# Nanobody designs against ribosomal protein uL24

The target is uL24, a protein of the large ribosomal subunit, from Thermoanaerobacter pseudethanolicus. The site spans strands and loops, mixing hydrophobic side chains with lysines, arginine and glutamates.

Target sequence: MAQNKLHVKKGDMVVVISGKDKGKKGKVLQAFPKEGKVIVEGVNIVTKHRKATSPQKPGGIIHQEAPIYSSKVMLYCENCGRGVRYGVKVLENGEKIRYCKRCNETL

Starting nanobody: QVQLVESGGGLVQAGGSLRLSCAASGFTDDVWRMEWYRQAPGKEREGVAYVYSSGHGTRYADSVKGRFTISRDNAKNTVYLQMNSLKPEDTAVYYCNVQTIGPSYPSDYYWGQGTQVTVSA

The two are predicted to dock like this:
């Protein structure tokens, strides 16, 4: 296989299914397919002590979401209220969509 | 060049309202999170509220929930803080913070110079 693919992408609503943030949901802020990781809003927030580098970056303590393995998240279905597996279907106009395999809502 | 321009601070009586703005420009990466912090004299800077580029992921400090509302205009890269029912303990310098995200980690961040809010009894 020439490239890694993740089951979730930037902008998806996901829920964390394992680890310290289990049960949290948020949108995927960034995906790193080659590393198998994602950054999810509100998830794995770490405290960083940054050096001053410019007037706009005076340094100090900041809190940032850090990457987690994509295997720790599932696509979240609002209708079911849980992480779900998804299928793909082709609409009449040729567009592909993802749908919840539990309730058939578009994801 | 990155620029953060804060405005809207001032003197207000307890129970009053103020609306802060922070206009952000000059970024090459996506601005994913915009935040308000505040620092009262003799205290550490504390987070007040933040919002993601989606506009739906807002968070507030317990001390301001129900009174302050954060919002953003993605077209202008501007974040607002509507402060209602102000109390003397809200007196502080309010700082805008912007976090960006690109193809690499760690993400980058930028601070504004701050705007003074003073709430008199």
């Amino acid at each position: 296989m020439a490239q890694n693919k993740l089951h979730v992408k930037k902008g998806d609503m996901v829920v964390v299914i394992s680890g310290k943030d289990k049960g949290k949901k948020g949108k995927v802020l960034q995906a790193f397919p080659k590393e198998g990781k994602v950054i999810v809003e509100g998830v794995n927030i770490v405290t960083k002590h940054r050096k001053a580098t410019s007037p706009q970056k005076p340094g100090g303590i900041i809190h940032q979401e850090a990457p987690i393995y994509s295997s720790k998240v599932m696509l979240y279905c609002e209708n079911c209220g849980r992480g779900v597996r998804y299928g793909v279907k082709v609409l009449e106009n040729g567009e592909k969509i993802r749908y919840c395999k539990r309730c058939n809502e578009t994801l | 060049q990155v620029q953060l321009v804060e405005s809207g601070g001032g003197l207000v009586q307890a129970g009053g309202s103020l609306r802060l703005s922070c206009a952000a420009s000059g970024f090459t990466d996506d601005v994913w999170r915009m935040e308000w912090y505040r620092q009262a004299p003799g205290k550490e800077r504390e987070g007040v509220a933040y919002v993601y580029s989606s506009g739906h992921g807002t968070r507030y400090a317990d001390s301001v929930k129900g009174r302050f509302t954060i919002s953003r205009d993605n077209a202008k890269n501007t974040v607002y803080l509507q402060m209602n029912s102000l109390k003397p303990e809200d007196t502080a310098v309010y700082y805008c913070n912007v976090q960006t995200i690109g193809p690499s980690y760690p993400s980058d961040y930028y601070w504004g110079q701050g705007t003074q809010v003073t709430v008199s009894a």

All structures and effects here are computed, so each verdict comes from a structural prediction rather than an assay. Numbering runs sequentially along each chain, not by an antibody scheme. Replacements are always in the nanobody, and the residues they contact belong to the target. Each design is compared with the working design, the best so far, which is initially the starting nanobody.

## Design 1: p.Ser107Tyr + p.Asp108Lys + p.Tyr109Leu

In CDR3, the backbone of Ser107 hydrogen-bonds to target Arg50 and Gln64, Asp108 forms a salt bridge with Lys57, and Tyr109 lies against Arg50, Lys57 and Ile62.

The set is predicted to be harmless but brings no gain, and is not kept. The new tyrosine meets target Ile39 and Gln64 and bonds to the Glu65 backbone. This may offset the losses, as the lysine finds no steady partner and the leucine reaches only Arg50.

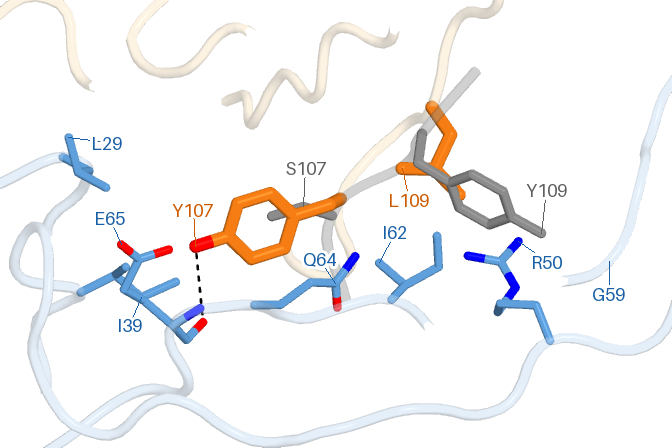
Replacements p.Tyr109Leu and p.Ser107Tyr near target Ile39, Arg50, Ile62 and Gln64, with old side chains gray, new ones orange and target residues blue. Here and below, any dashes link polar atoms that lie close in one sampled model; some don't hold up in repeat predictions, and the text doesn't count them.

## Design 2: p.Asp30Ser + p.Ser104Gly + p.Tyr110Ile

Asp30 in CDR1 pairs with target Lys10. In CDR3, Ser104 grazes Phe32 and Tyr110 rests on Gln56 and Lys57.

The predicted effect is harmful. The complex cannot be placed with confidence, leaving no new contacts to read. Losing a salt bridge and an aromatic ring together may be the cost.

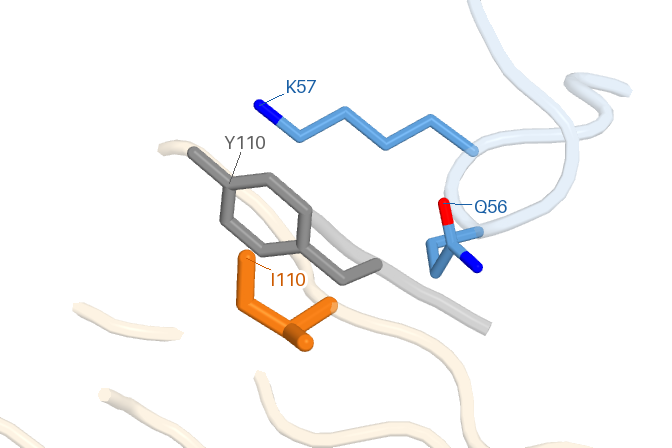
Replacement p.Tyr110Ile beside target Gln56 and Lys57.

## Design 3: p.Tyr52Lys + p.Ser104Ala + p.Tyr110Val

Tyr52 in CDR2 lies against target Glu41 and Glu65, hydrogen-bonding to Glu65 and the Gly42 backbone. Ser104 and Tyr110 have their starting contacts.

This combination is also predicted to be harmful, with no reliable pose. Lysine suits the glutamates in charge, but probably cannot reproduce the ring's fit.

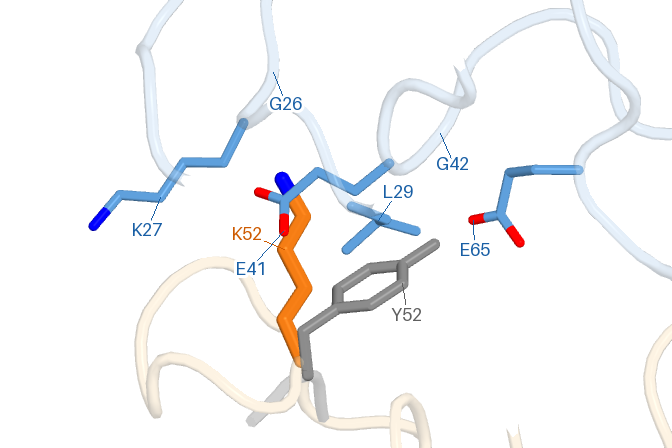
Replacement p.Tyr52Lys, laid onto the working design's pose, near target Glu41, Gly42 and Glu65.

## Design 4: p.Ser54Phe + p.Tyr105His + p.Asp108Glu

Ser54 in CDR2 brushes target Glu41. Tyr105 in CDR3 sits among Phe32, Ile39, Ala66 and Pro67 and bonds to Lys48, while Asp108 pairs with Lys57.

The replacements are predicted to be harmful, and the binding mode becomes uncertain. Phenylalanine may be too bulky at 54, or histidine too polar for the hydrophobic patch around 105.

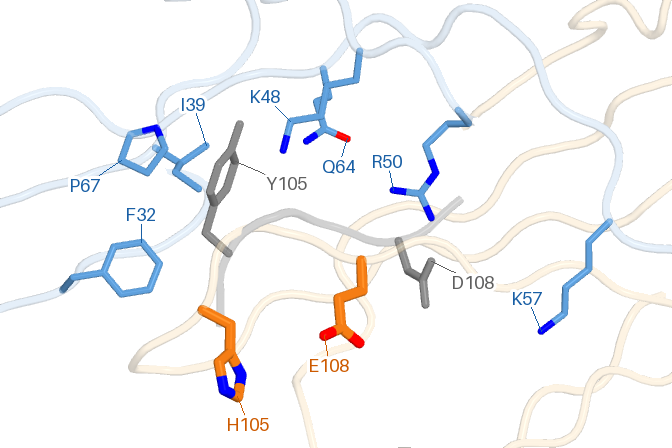
Replacements p.Tyr105His and p.Asp108Glu with target Phe32, Ile39, Lys48, Lys57 and Pro67.

## Design 5: p.Tyr52Ile + p.Ser104Arg + p.Tyr105Trp

Tyr52 bonds to target Gly42 and Glu65, Ser104 skims Phe32, and Tyr105 covers the neighbouring hydrophobic patch.

The prediction is harmful, without a dependable pose. Isoleucine cannot make the side-chain hydrogen bonds of Tyr52, a plausible cause that is not isolated here.

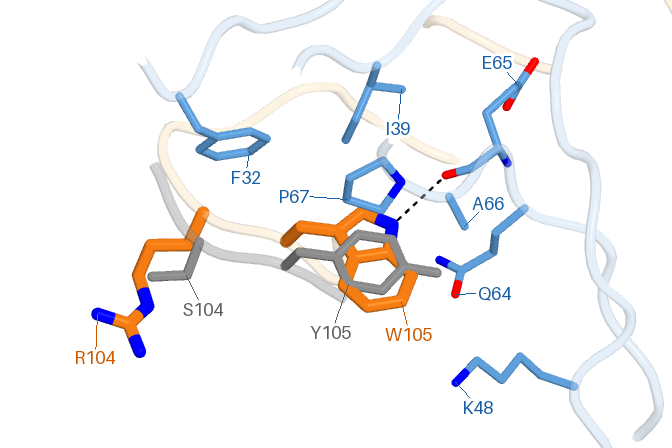
Replacements p.Tyr105Trp and p.Ser104Arg near target Phe32, Ile39, Ala66 and Pro67.

## Design 6: p.Gly102Pro + p.Ser107Gln + p.Tyr109Asp

In CDR3, Gly102 bonds through its backbone to target Gln30, as Ser107 does to Arg50 and Gln64. Tyr109 contacts Arg50, Lys57 and Ile62.

Together these are predicted to be very harmful, and no trustworthy complex emerges. Proline restricts the backbone and lacks an amide hydrogen, so it may disrupt a loop shape that depends on glycine.

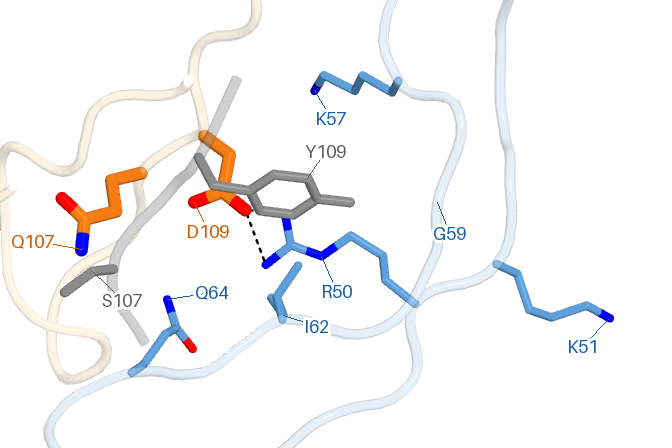
Replacements p.Tyr109Asp and p.Ser107Gln near target Arg50, Lys57, Ile62 and Gln64.

## Design 7: p.Gly102Gln + p.Pro106Met + p.Tyr109Phe

Gly102 holds target Gln30, Pro106 lightly touches Lys48 and Gln64, and Tyr109 leans on Arg50, Lys57 and Ile62.

The outcome is predicted to be harmful, with the pose unresolved. Phenylalanine is a conservative change, so suspicion falls more on the loss of glycine and proline, which often shape loops.

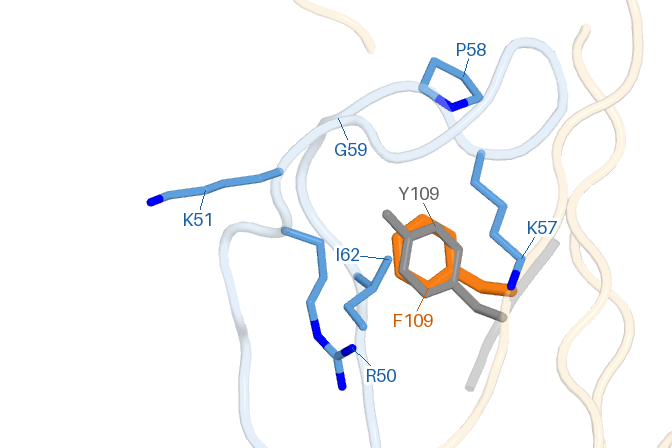
Replacement p.Tyr109Phe beside target Arg50, Lys57 and Ile62.

## Design 8: p.Gln99Met + p.Thr100Val + p.Ile101Phe

In CDR3, Gln99 bonds to the backbone of target His63, Thr100 has no steady contact, and Ile101 touches Leu29 and Gln30.

The set is predicted to be helpful and becomes the working design. Methionine lies against target Gln64, valine stays out of contact, and phenylalanine rests on Leu29 with a backbone bond to Lys10. Nanobody Val31 gains Lys10 and Leu29, while nanobody Trp32 loses Leu29. Better nonpolar packing may outweigh the lost His63 bond.

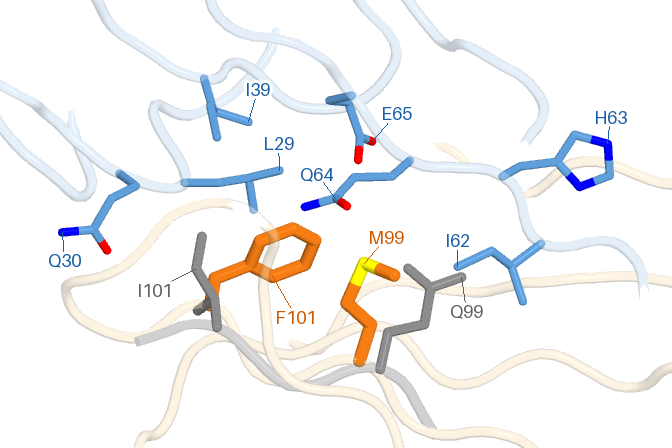
Replacements p.Ile101Phe and p.Gln99Met near target Leu29, Gln30, His63 and Gln64.

## Design 9: p.Tyr50Leu + p.Ser54Thr + p.Tyr110Phe

Tyr50 in CDR2 grazes target Ile45. In the working design, Ser54 touches Lys27 and bonds to Glu41, and Tyr110 has no steady partner.

These replacements are predicted to be helpful, and all are carried forward. Leucine makes no steady contact. Threonine keeps serine's contacts and adds a backbone bond to target Lys27, and phenylalanine settles on Gln56 and Lys57. Nanobody His56 also reaches Lys27. The gain may come from firmer contact at both ends of the site.

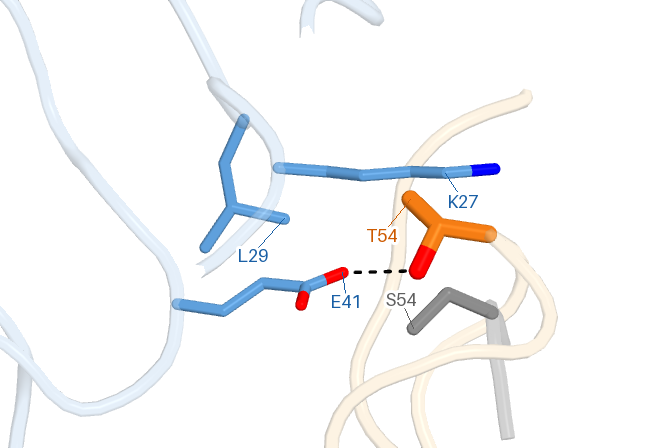
Replacement p.Ser54Thr with target Lys27, Leu29 and Glu41.

## Design 10: p.Tyr52Gly + p.Thr54Pro + p.Ser107Arg

Tyr52 now touches target Leu29 as well as Glu41, Gly42 and Glu65. Thr54 bonds to Lys27 and Glu41, and Ser107 to Gln64.

The predicted effect is very harmful, with no credible pose. Glycine and proline remove two hydroxyl groups from CDR2, probably undoing its hold on the glutamates.

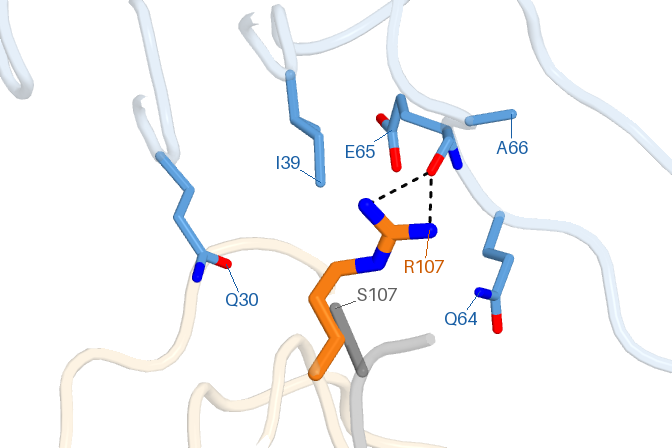
Replacement p.Ser107Arg near target Ile39, Gln64 and Glu65.

## Design 11: p.Tyr52Trp + p.Gly102Val + p.Ser104Asn

Tyr52 bonds to target Gly42 and Glu65, Gly102 bonds to Gln30, and Ser104 just reaches Phe32.

This design, too, is predicted to be very harmful and cannot be placed reliably. Tryptophan is aromatic but lacks tyrosine's hydroxyl, and branched valine may strain the loop at 102.

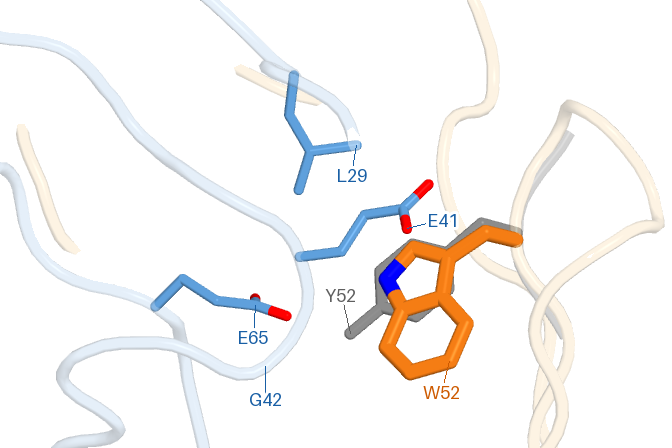
Replacement p.Tyr52Trp, laid onto the working design's pose, near target Leu29, Glu41, Gly42 and Glu65.

## Design 12: p.Met99Gln + p.Ser104Met + p.Phe110Gln

Met99 lies on target Gln64, Ser104 brushes Phe32, and Phe110 covers Gln56 and Lys57.

The changes are predicted to be harmful. Glutamine at 99 touches and bonds to target Gln64, methionine at 104 still only brushes Phe32, and glutamine at 110 scarcely reaches Lys57. Lost ring packing at 110 is the most visible explanation.

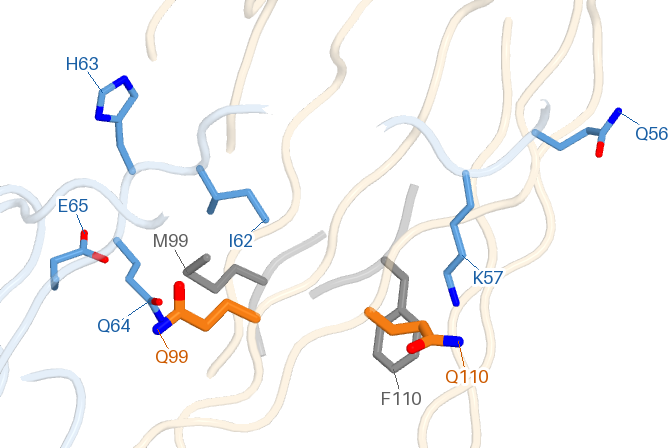
Replacements p.Met99Gln and p.Phe110Gln near target Gln56, Lys57 and Gln64.

## Design 13: p.Met99Phe + p.Phe101Tyr + p.Tyr105Trp

Met99 contacts target Gln64, Phe101 now sits on Leu29 and Ile39, and Tyr105 touches Gln64, Ala66 and Pro67.

The trio is predicted to be harmless, with no real gain, so the working design stands. Phenylalanine adds target Ile62, tyrosine adds bonds to Glu65 and Gln30, and tryptophan trades Gln64 for Ile39. Nanobody Tyr52, however, loses its Gly42 bond and its packing on Glu65, which may cancel these additions.

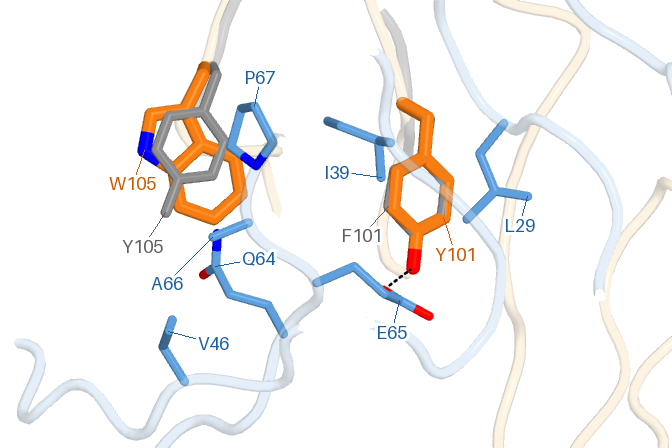
Replacements p.Tyr105Trp and p.Phe101Tyr with target Leu29, Ile39, Glu65, Ala66 and Pro67.

## Design 14: p.Thr54Phe + p.Gly102Leu + p.Ser104Gly

Thr54 engages target Lys27 and Glu41, Gly102 bonds to Gln30, and Ser104 skims Phe32.

A very harmful effect is predicted, and the pose is uncertain. As in earlier designs, bulk at 54 or a side chain at 102 may be responsible.

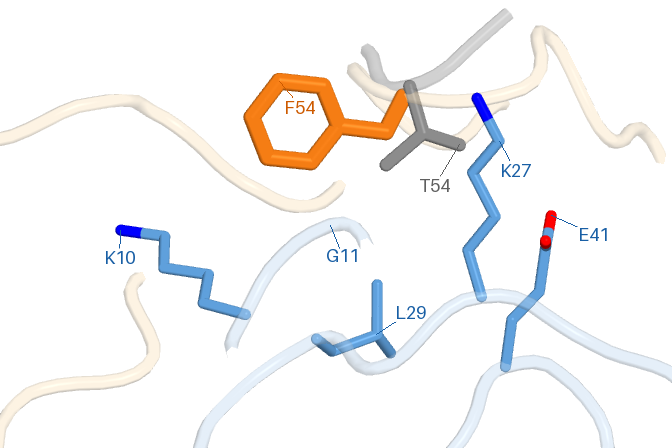
Replacement p.Thr54Phe near target Lys27, Leu29 and Glu41.

## Design 15: p.Asp30Asn + p.Phe101Tyr + p.Tyr109Asp

Asp30 pairs with target Lys10, Phe101 rests on Leu29 and Ile39, and Tyr109 lies against Arg50, Lys57 and Ile62.

The combination is predicted to be helpful and becomes the working design. Asparagine only grazes target Lys10. Tyrosine keeps the ring contacts and bonds to Glu65, while aspartate forms a salt bridge with Arg50 and a backbone bond to Lys57. These polar pairings likely repay the lost Lys10 bridge. The same aspartate appears in design 6, so that result probably reflects its companions or the earlier background.

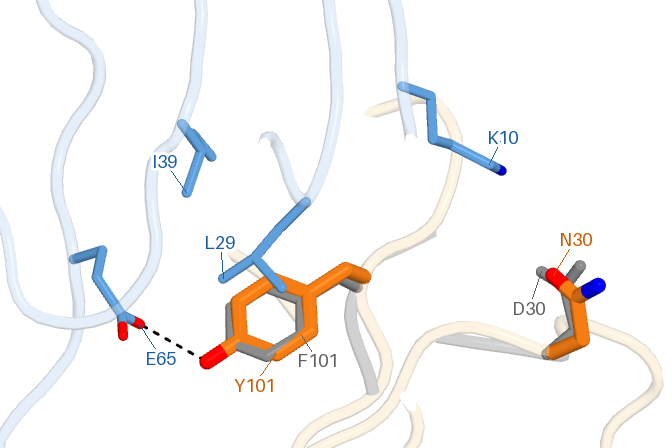
Replacements p.Phe101Tyr and p.Asp30Asn with target Lys10, Leu29, Ile39 and Glu65.

## Design 16: p.Tyr52Lys + p.Tyr101Val + p.Ser107Tyr

Tyr52 and Tyr101 both touch target Leu29 and bond to Glu65. Ser107 lightly contacts Ile39, Arg50 and Gln64.

The set is predicted to be very harmful, leaving no reliable pose. Since tyrosine at 107 is tolerated in design 1, removing both rings around Glu65 is the likelier cause.

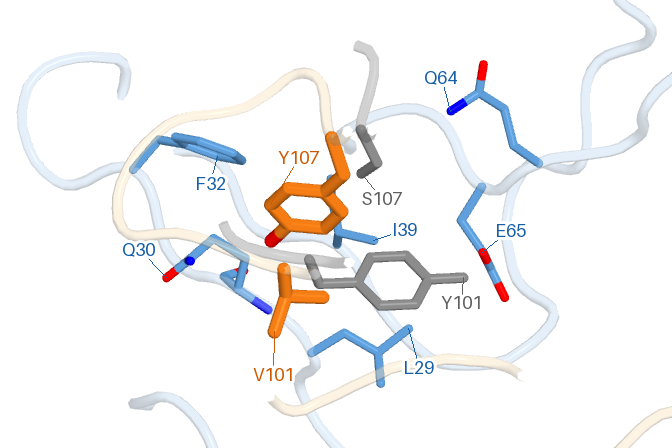
Replacements p.Ser107Tyr and p.Tyr101Val, laid onto the working design's pose, near target Leu29, Ile39, Gln64 and Glu65.

## The best design and what the target favors

Design 15, which includes the replacements from designs 8 and 9, is the best overall. It is predicted to be far better than the start, with a confidently modelled interface.

Final sequence: QVQLVESGGGLVQAGGSLRLSCAASGFTDNVWRMEWYRQAPGKEREGVALVYSTGHGTRYADSVKGRFTISRDNAKNTVYLQMNSLKPEDTAVYYCNVMVYGPSYPSDDFWGQGTQVTVSA

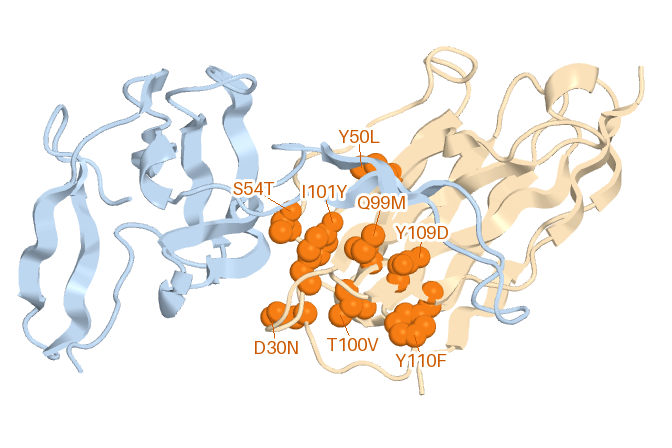
The whole final complex, with the target pale blue, the nanobody pale orange and side chains that differ from the start as orange spheres.

Because replacements come in groups, preferences at single positions are inferences. At the centre, the predictions favor nanobody Tyr52 and Tyr101, whose rings pack on target Leu29 and which both hydrogen-bond to Glu65. Nanobody Arg33, never varied, adds a salt bridge to that glutamate. Beside them, a small hydroxyl side chain at 54, supported by His56, suits target Lys27 and Glu41.

Along CDR3, the predictions favor a nonpolar residue at 99 against target Gln64, glycine at 102 against Gln30, and a large aromatic at 105 over Ala66 and Pro67. The basic target residues Arg50 and Lys57 suit aspartates at 108 and 109, followed by a ring at 110 and framework Trp111 on Gln56 and Pro58.

The predictions argue against replacing nanobody Tyr52 or Gly102, putting phenylalanine or proline at 54, or removing the ring at 110. Every design that changes Ser104 is also predicted to be harmful, although its slight contact does not explain this and the accompanying replacements may be responsible.